# Reading a Nanobody Interface, One Substitution at a Time

What should a binder offer an aspartate that sits on a helix, with a lysine nearby and greasy leucines and alanines further along? That acid is the most distinctive feature of a site on a bacterial TNase-like domain-containing protein, our target. The binder is a nanobody, a single antibody domain that touches its target largely through three loops, CDR1 to CDR3.

The target sequence: MGMGRLIAGVIAGIATAMPASAEQPCTGTPVQGGTVAAVQDGRTLTLADGREVRLAGIEAPADGDVLRTLVEGQPLRLTGTGEDRYGRLVAYVFRSADTEPVQLALLAAGQARVSARIGAKSCADALLAAELGARKAGLGRWADPNFAPLSSQNLTMISAARGHFALIQGRVLSVRESGATIYVNFGRRWTRDFSVIIPKRARGSFAAAGIDIKTLEHRRIRVRGIVEQRSGPIVQAIAPEQIELID

The starting nanobody: QVQLQESGGGLVQTGGSLRLSCKASGRTLSTFIVAWSRQAPGKQREFVASIGPSGGSTYYSGSVKGRFTVSRDNAKETVYLQMNDLKPEDSAVYYCAALRILRIGGLRSVDFYWGRGTQVTVSS

Structure prediction before any mutation:
């Protein structure tokens, strides 16, 4: 907890921070590492033994030059989180001497955004902090307005992002439940305006993180995920790390 | 409001060294990640180095790895950037930033501060 003028003052509650790096962040099940044969894009590589690896926890553009520079010429350590639908290993990737994954270096340089699903919860704060630093400083890709967060009120840009990962931010107008879904609405027109939808079955995950979803009402938030279309444009949130408070 | 102040910049010859400091007034840095970035005239700001709250988690851009070292002294509320083997392309305004993730009502929130920068000029 910091001293002096705390963010949000007395009413905002107690500030908490990531613990020291006594534990390796972004740990998963260790898997056999290897050397790089190729870098396919900004988050995908092939090891010399033929395994394809997708970097866990990030969304990155097609240009792999920065990733290549970070990983070429050295053996890599991997911690796996599973496989994707193409059979690629989804992993945190470490250069042999490093205690932190290459994903953090990419995020800190502004070359990636944190994904909607982060396999290891111990990672989430570290990844989001690295992204925040790069975003606030306008580093790398954050200098591109097409990479930056979209206003919840900019329906044209949200529609253009349909089918793609985006960050969207704005003030929540209302939180309502209907059927199996919790709607976090940013406007009054349910068939036009942007909403975050949360399946009711995910309420337990939010509650375990200390989040009462109803309290999002009237707060400014940033959400991340794939933009979809239901009645209006939506992002589905099923994990607490998809939502940040930005008041 | 927390303010960060960078110091230690100046004019140095190619191959020389400088040590930059980043100090917070009115607030401890011990729970913050501290990051250095730099901006040269006509160029985009770029990442230089960062250090985690305990000092064990450090990152460096490729352009400075092996030449620059980031460290912290939490008792003095100060983070350092030791810059060795300086080159003309290292000339820039250097900025530090302090950042952390907070929990407010369980929601992740951001706490972010940065300084006004210190000029480093490396002459041939």

Residues are numbered sequentially along each chain as shown. The structures are computed, and the reported changes in binding are what a model predicts, not what anyone has observed.

The aspartate is Asp125 of the target. In the starting design, two CDR3 arginines, Arg103 and Arg108, form salt bridges with it. Around them, Leu99, Ile101 and Val110 of the binder cover target residues Ala129 and Leu132, while Ile104, Leu107 and Ser109 meet the strand residue Leu245. CDR2 sits near Glu100 of the target, and Phe112 lies against Lys136. Each mutant below is compared with the best design so far, which at first is this one.

## L99Y

What happens when a CDR3 leucine on a greasy patch becomes a tyrosine? The L99Y mutant ranks higher and becomes the best design so far. Leu99 packs against the target's Ala129 and Leu132; Tyr99 keeps both and adds Gly133, though the whole pose shifts a little. The larger aromatic ring probably covers more of this surface.

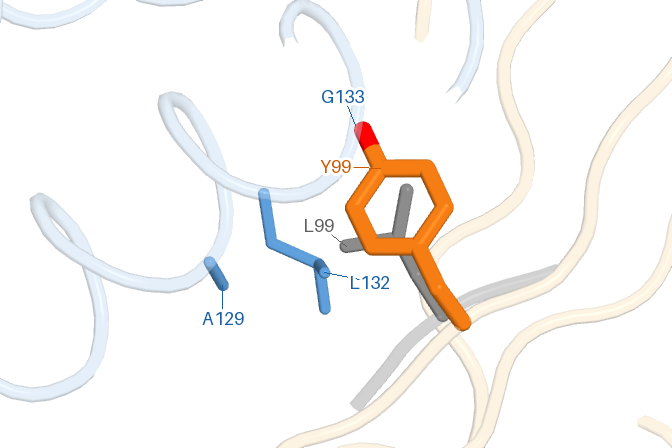
L99Y in close-up, with the old side chain in gray, the new one in orange, and target residues Ala129, Leu132 and Gly133 in blue. Throughout, dashed lines are the polar contacts of just the one model drawn; the text goes by what most predictions agree on, which may be fewer bonds.

## I33R and G105E

Now two substitutions arrive together, I33R in CDR1 and G105E in CDR3: do two new charges help? This mutant outperforms the previous best in silico, so both are carried forward. Ile33 had only a marginal contact with Ala129, and Arg33 forms a salt bridge with the target's Glu100. Gly105 had grazed Gly210 and Ile211, and Glu105 forms a salt bridge with Arg219. Each new charge meets its opposite, which plausibly helps, but the pair alone cannot say which substitution matters.

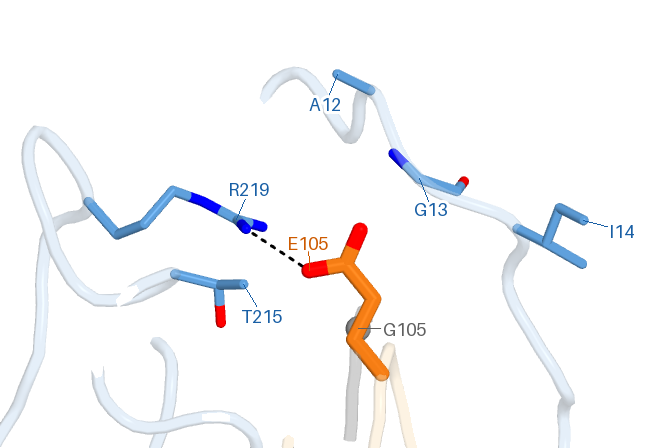
G105E in close-up, with target residues Ala12, Gly13, Ile14, Thr215 and Arg219.

## R103W

Can a tryptophan stand in for one of the arginines at Asp125? With R103W, the mutant ranks lower, and the best design so far stays as it was. Arg103 has a salt bridge with Asp125, although the target's Lys121 is a like charge close by. Trp103 packs on both residues and keeps a hydrogen bond to Asp125, but it carries no positive charge. Losing that charge opposite the acid is a likely reason for the drop.

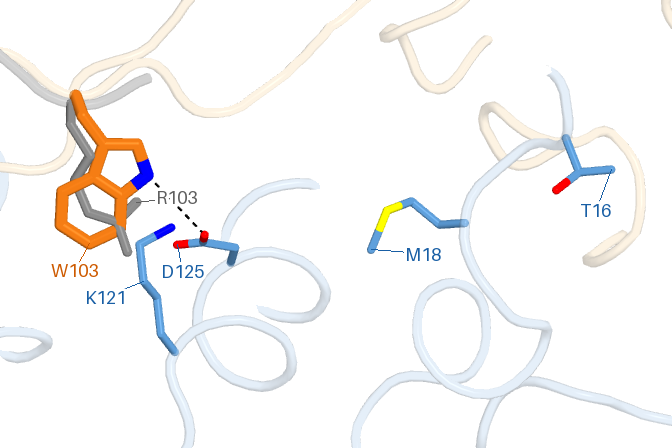
R103W in close-up, with target residues Thr16, Met18, Lys121 and Asp125.

## R108G

What if the other arginine loses its side chain altogether? R108G is expected to reduce affinity, and it is not kept. Arg108 pairs with Asp125, lies against Glu241, and shares a backbone-to-backbone hydrogen bond with Leu245. Gly108 retains only the backbone bond, and the neighboring Ser109 loses its own bond to Leu245. Glycine has no side chain with which to reach the two acids, which probably accounts for some of the loss.

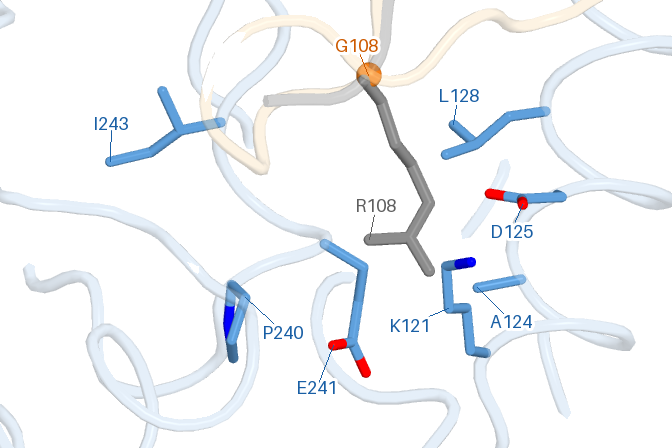
R108G in close-up, with target residues Lys121, Ala124, Asp125, Leu128, Pro240, Glu241 and Ile243.

## S57H and G106M

Can CDR2 and CDR3 both take larger side chains, through S57H and G106M? The double mutant scores far below the best design so far, which remains in place. Before the change, Ser57 rests against the target's Glu100, and Gly106 lightly touches Ala209, Gly210 and Ile211. The model gives no trustworthy placement for the new side chains, so the contacts explain nothing here, and the blame cannot be divided between the two.

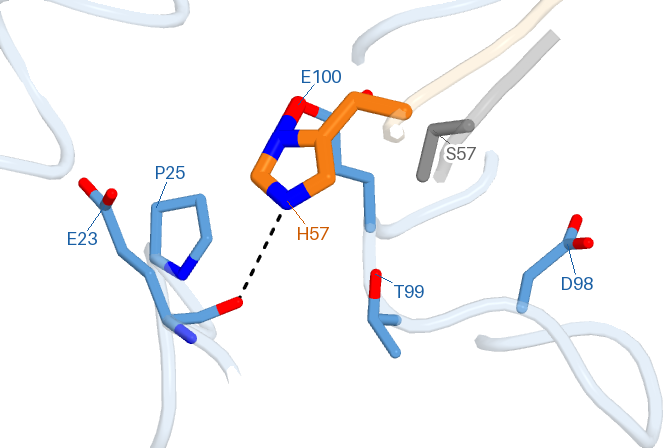
S57H in close-up, with target residues Glu23, Pro25, Asp98, Thr99 and Glu100.

## I101R

Would a positive charge at position 101 find a partner? It does, yet the I101R mutant is expected to be a much weaker binder and is set aside. Ile101 packs on the target's Leu128 and Ala129. Arg101 still touches both and gains a salt bridge with Glu244, while elsewhere Gln44 loses a hydrogen bond to the backbone of Gly138. Perhaps placing a charge against a greasy patch costs more than the new salt bridge returns.

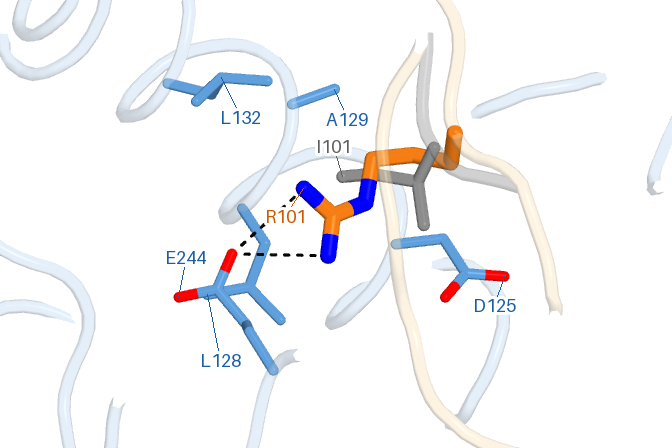
I101R in close-up, with target residues Asp125, Leu128, Ala129, Leu132 and Glu244.

## P53R

Pro53, in CDR2, has no lasting contact with the target, so is there room to gain with P53R? The mutant underperforms in silico, and the proline stays. Arg53 packs on the target's Glu23, forms a salt bridge with it, and also hydrogen-bonds to it through its own backbone. On paper these are all gains. The pose shifts as well, but the contacts do not explain the lower rank.

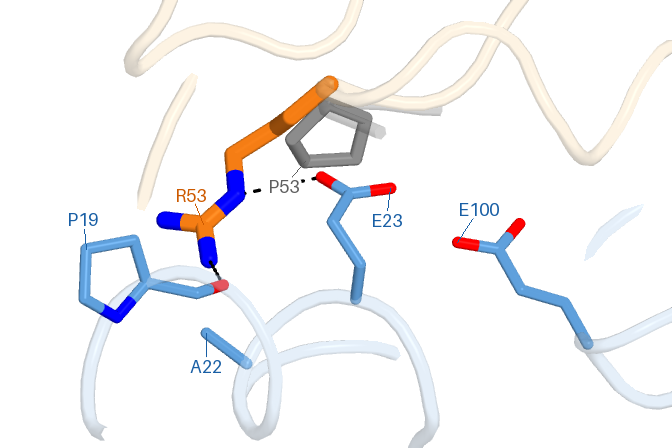
P53R in close-up, with target residues Pro19, Ala22, Glu23 and Glu100.

## I101L and S109K

How does the design respond to a subtle substitution, I101L, paired with a bolder one, S109K? Together they rank lower, and neither is carried forward. Leu101 keeps the contacts with Leu128 and Ala129 and adds Asp125. At the other position, Ser109 gives up its side-chain hydrogen bond to the backbone of Leu245; Lys109 packs on Leu245 and bonds to the backbone of Asp247 instead. That exchange may be the costly part, but this mutant does not separate the two.

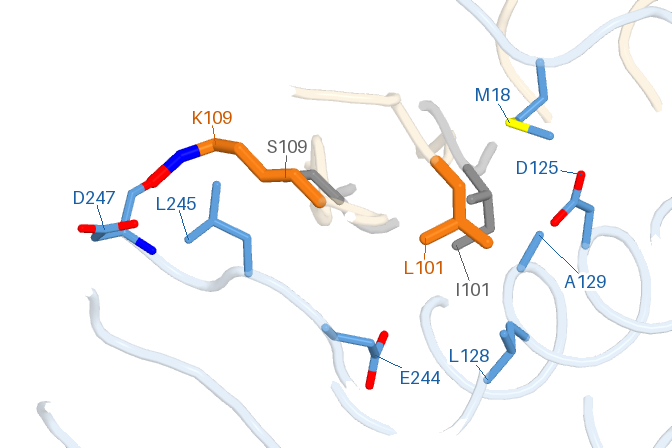
I101L and S109K in close-up, with target residues Met18, Asp125, Leu128, Ala129, Glu244, Leu245 and Asp247.

## R33I

What happens if position 33 goes back to isoleucine while Glu105 stays? The R33I mutant scores above its parent and becomes the best design so far. The salt bridge between Arg33 and Glu100 disappears, and Ile33 only grazes Ala129. Meanwhile Lys65 of the binder gains a salt bridge with the target's Asp98, and Arg108 packs on Leu128, which may compensate.

This also settles an earlier question. Glu105 with Ile33 outranks Glu105 with Arg33, which itself outranked the design with neither, so the predicted benefit of that pair traces to G105E.

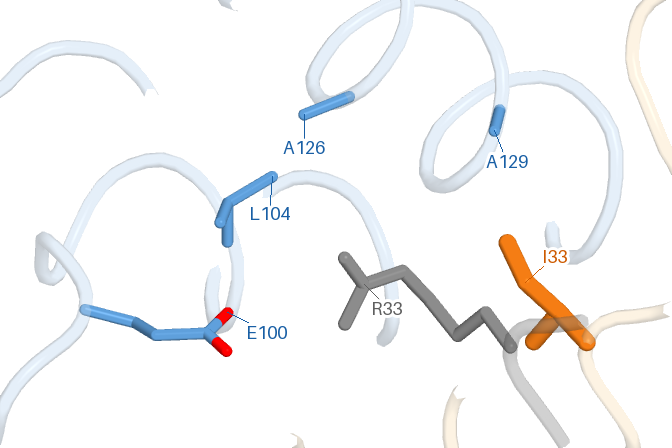
R33I in close-up, with target residues Glu100, Leu104, Ala126 and Ala129.

## Y59W

Is a bigger aromatic ring better in CDR2? With Y59W, the mutant is expected to be a weaker binder, and Tyr59 remains. Tyr59 packs on the target's Glu100 and Leu104. Trp59 reaches Arg95, Asp98, Glu100 and Ala105, but no longer Leu104. The larger ring touches more residues, so the number of neighbors does not explain the result; the lost leucine contact may contribute.

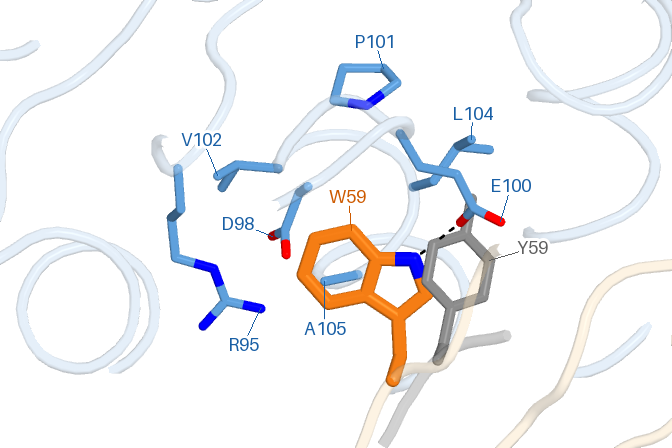
Y59W in close-up, with target residues Arg95, Asp98, Glu100, Pro101, Val102, Leu104 and Ala105.

## S109G

How much can one small serine matter? S109G is expected to reduce affinity sharply, so the serine stays. Ser109 uses its side chain to hydrogen-bond with the backbone of Leu245. Gly109 has no side chain to do so and makes only slight contact there, while Ile101 loses its packing on Leu128. The missing hydrogen bond is a reasonable suspect, and here no second substitution clouds the view.

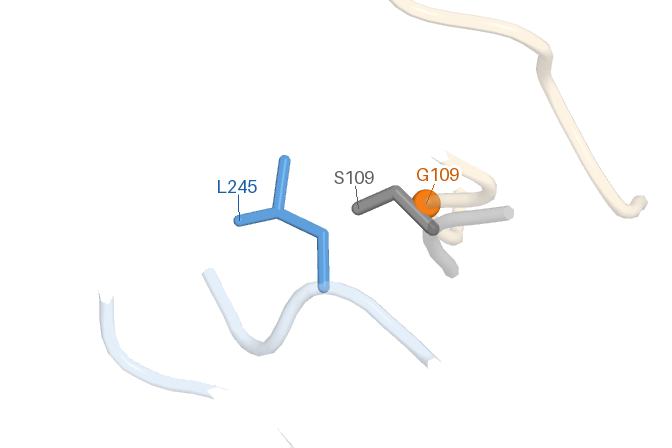
S109G in close-up, with target residue Leu245.

## G106E and V110L

Could an acid at 106 and a slightly longer greasy side chain at 110 improve CDR3? The mutant carrying G106E and V110L ranks far lower and is dropped. Gly106 lightly touches Ala209, Gly210 and Ile211, and Val110 packs on the target's Leu132. Neither new side chain has a reliable modelled position, so the cause stays open, as does each one's share of it.

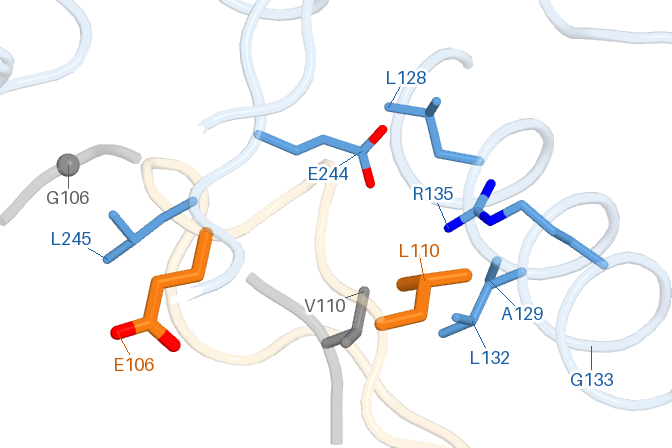
V110L and G106E laid onto the earlier design's pose, with target residues Leu128, Ala129, Leu132, Gly133, Arg135, Glu244 and Leu245.

## F112W

Does Phe112, lying against the target's Lys136, welcome a larger ring? No: the F112W mutant scores far below the best design so far, and phenylalanine is retained. Trp112 still packs on Lys136, so the listed contact is unchanged even as the pose shifts. Tryptophan's extra bulk may fit poorly here, but the contacts alone do not show why the predicted loss is so large.

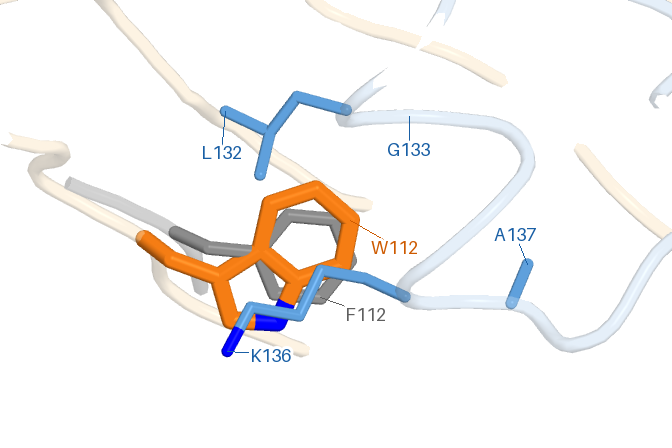
F112W in close-up, with target residues Leu132, Gly133, Lys136 and Ala137.

## G55L and G106T

What if two glycines gain side chains at once, G55L in CDR2 and G106T in CDR3? This mutant underperforms in silico by a wide margin, and both glycines stay. Neither Leu55 nor Thr106 settles against the target. The pose shifts: Thr58 gains a backbone hydrogen bond to Arg95 and Phe112 reaches Gly133, but Lys65 loses Asp98, Tyr99 loses Leu132 and Ile104 loses Leu245. Those losses fit the lower rank, though either substitution could be behind them.

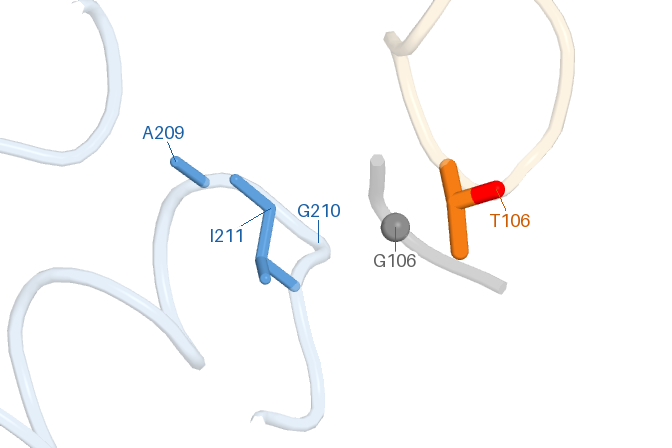
G106T in close-up, with target residues Ala209, Gly210 and Ile211.

## R108K

If position 108 needs a positive charge, will lysine do? The R108K mutant is expected to be a much weaker binder, and arginine holds its place. Lys108 keeps the salt bridge with Asp125, the packing on Leu128 and the backbone bond with Leu245. What it loses is the contact with Glu241. Charge alone is therefore not enough, and the one lost contact hardly explains so large a fall.

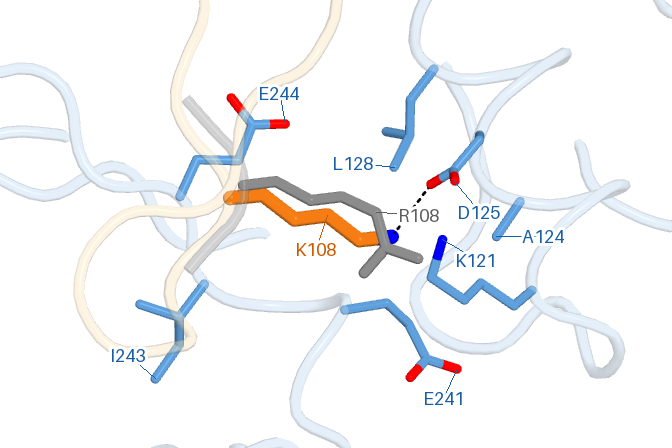
R108K in close-up, with target residues Lys121, Ala124, Asp125, Leu128, Glu241, Ile243 and Glu244.

## R108N

And a shorter, polar but uncharged side chain at the same place? R108N ranks lower too, so Arg108 stays. Asn108 keeps the backbone bond with Leu245 but loses Asp125, Leu128 and Glu241. Glycine, lysine and asparagine all give up the contact with Glu241, which hints that arginine's reach matters here.

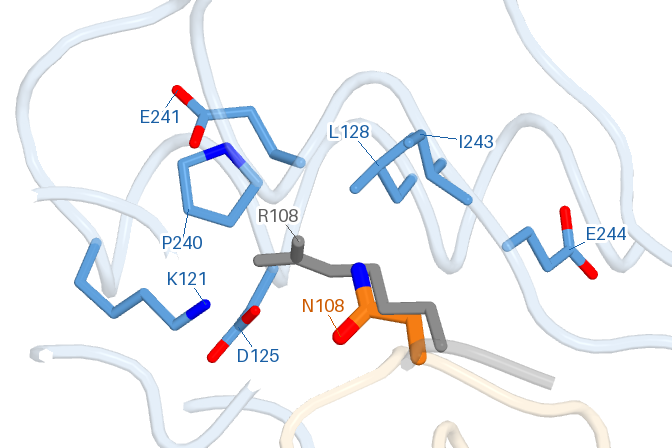
R108N in close-up, with target residues Lys121, Asp125, Leu128, Pro240, Glu241, Ile243 and Glu244.

## I101M and R103K

Do gentler substitutions, I101M and R103K, suit the center of CDR3? The pair scores below the best design so far and is not adopted. Met101 keeps Leu128 and Ala129 and adds Met18, including a backbone-to-backbone bond. Lys103 gains contacts with Thr16 and Met18 but loses the salt bridge with Asp125, while staying close to the like-charged Lys121. Tyr99 also loses Leu132. The missing salt bridge may weigh most, but the two substitutions are not separated.

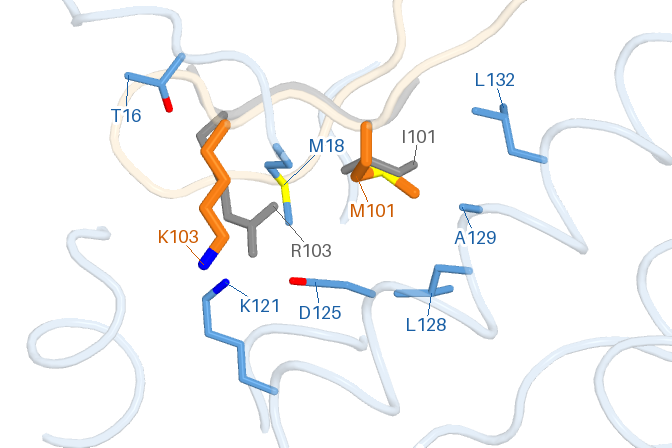
I101M and R103K in close-up, with target residues Thr16, Met18, Lys121, Asp125, Leu128, Ala129 and Leu132.

## The design that stands

Which design comes out on top? It is the one that R33I produced, differing from the start by just L99Y and G105E, and it ranks far higher than the starting nanobody in silico.

The final nanobody: QVQLQESGGGLVQTGGSLRLSCKASGRTLSTFIVAWSRQAPGKQREFVASIGPSGGSTYYSGSVKGRFTVSRDNAKETVYLQMNDLKPEDSAVYYCAAYRILRIEGLRSVDFYWGRGTQVTVSS

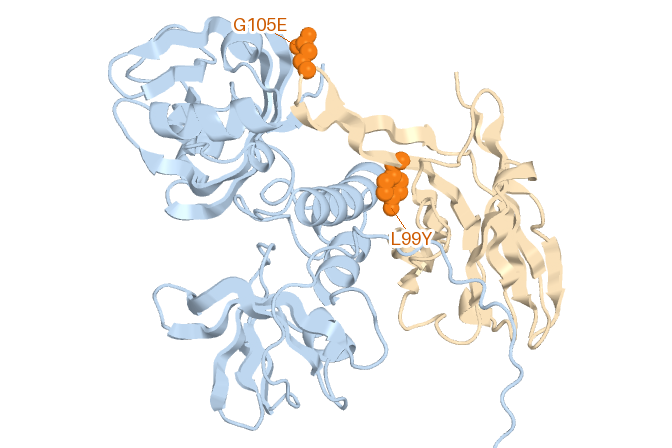
The whole final complex, with the target in pale blue, the binder in pale orange, and the side chains that differ from the start, Tyr99 and Glu105, as orange spheres.

## What this target wants from a binder

So what do the predictions favor? At the helix, they favor arginine at 103 and 108, facing Asp125. Position 108 is the better tested: glycine, asparagine and even lysine all rank lower. At 103, tryptophan ranks lower alone, and lysine does so only alongside another substitution.

Beside that acid, the greasy patch of Leu128, Ala129 and Leu132 favors tyrosine at 99 and an uncharged, greasy residue at 101. Isoleucine is the best seen there; arginine fares far worse, while leucine and methionine were tried only in company. At the strand, Ser109 is worth keeping for its hydrogen bond to the backbone of Leu245, and an acid at 105 suits Arg219.

Around the edges, the predictions favor Tyr59 and Phe112 over tryptophan, Ile33 over arginine, and Pro53 over arginine. Gly106 is best left alone for now: every mutant that changes it falls far behind, but always with a second substitution present.

What should a designer avoid? Charge on the greasy patch, extra aromatic bulk where a smaller ring already fits, and the assumption that a new contact is a gain. Arg53 and Arg101 both find acidic partners, and both mutants still rank lower.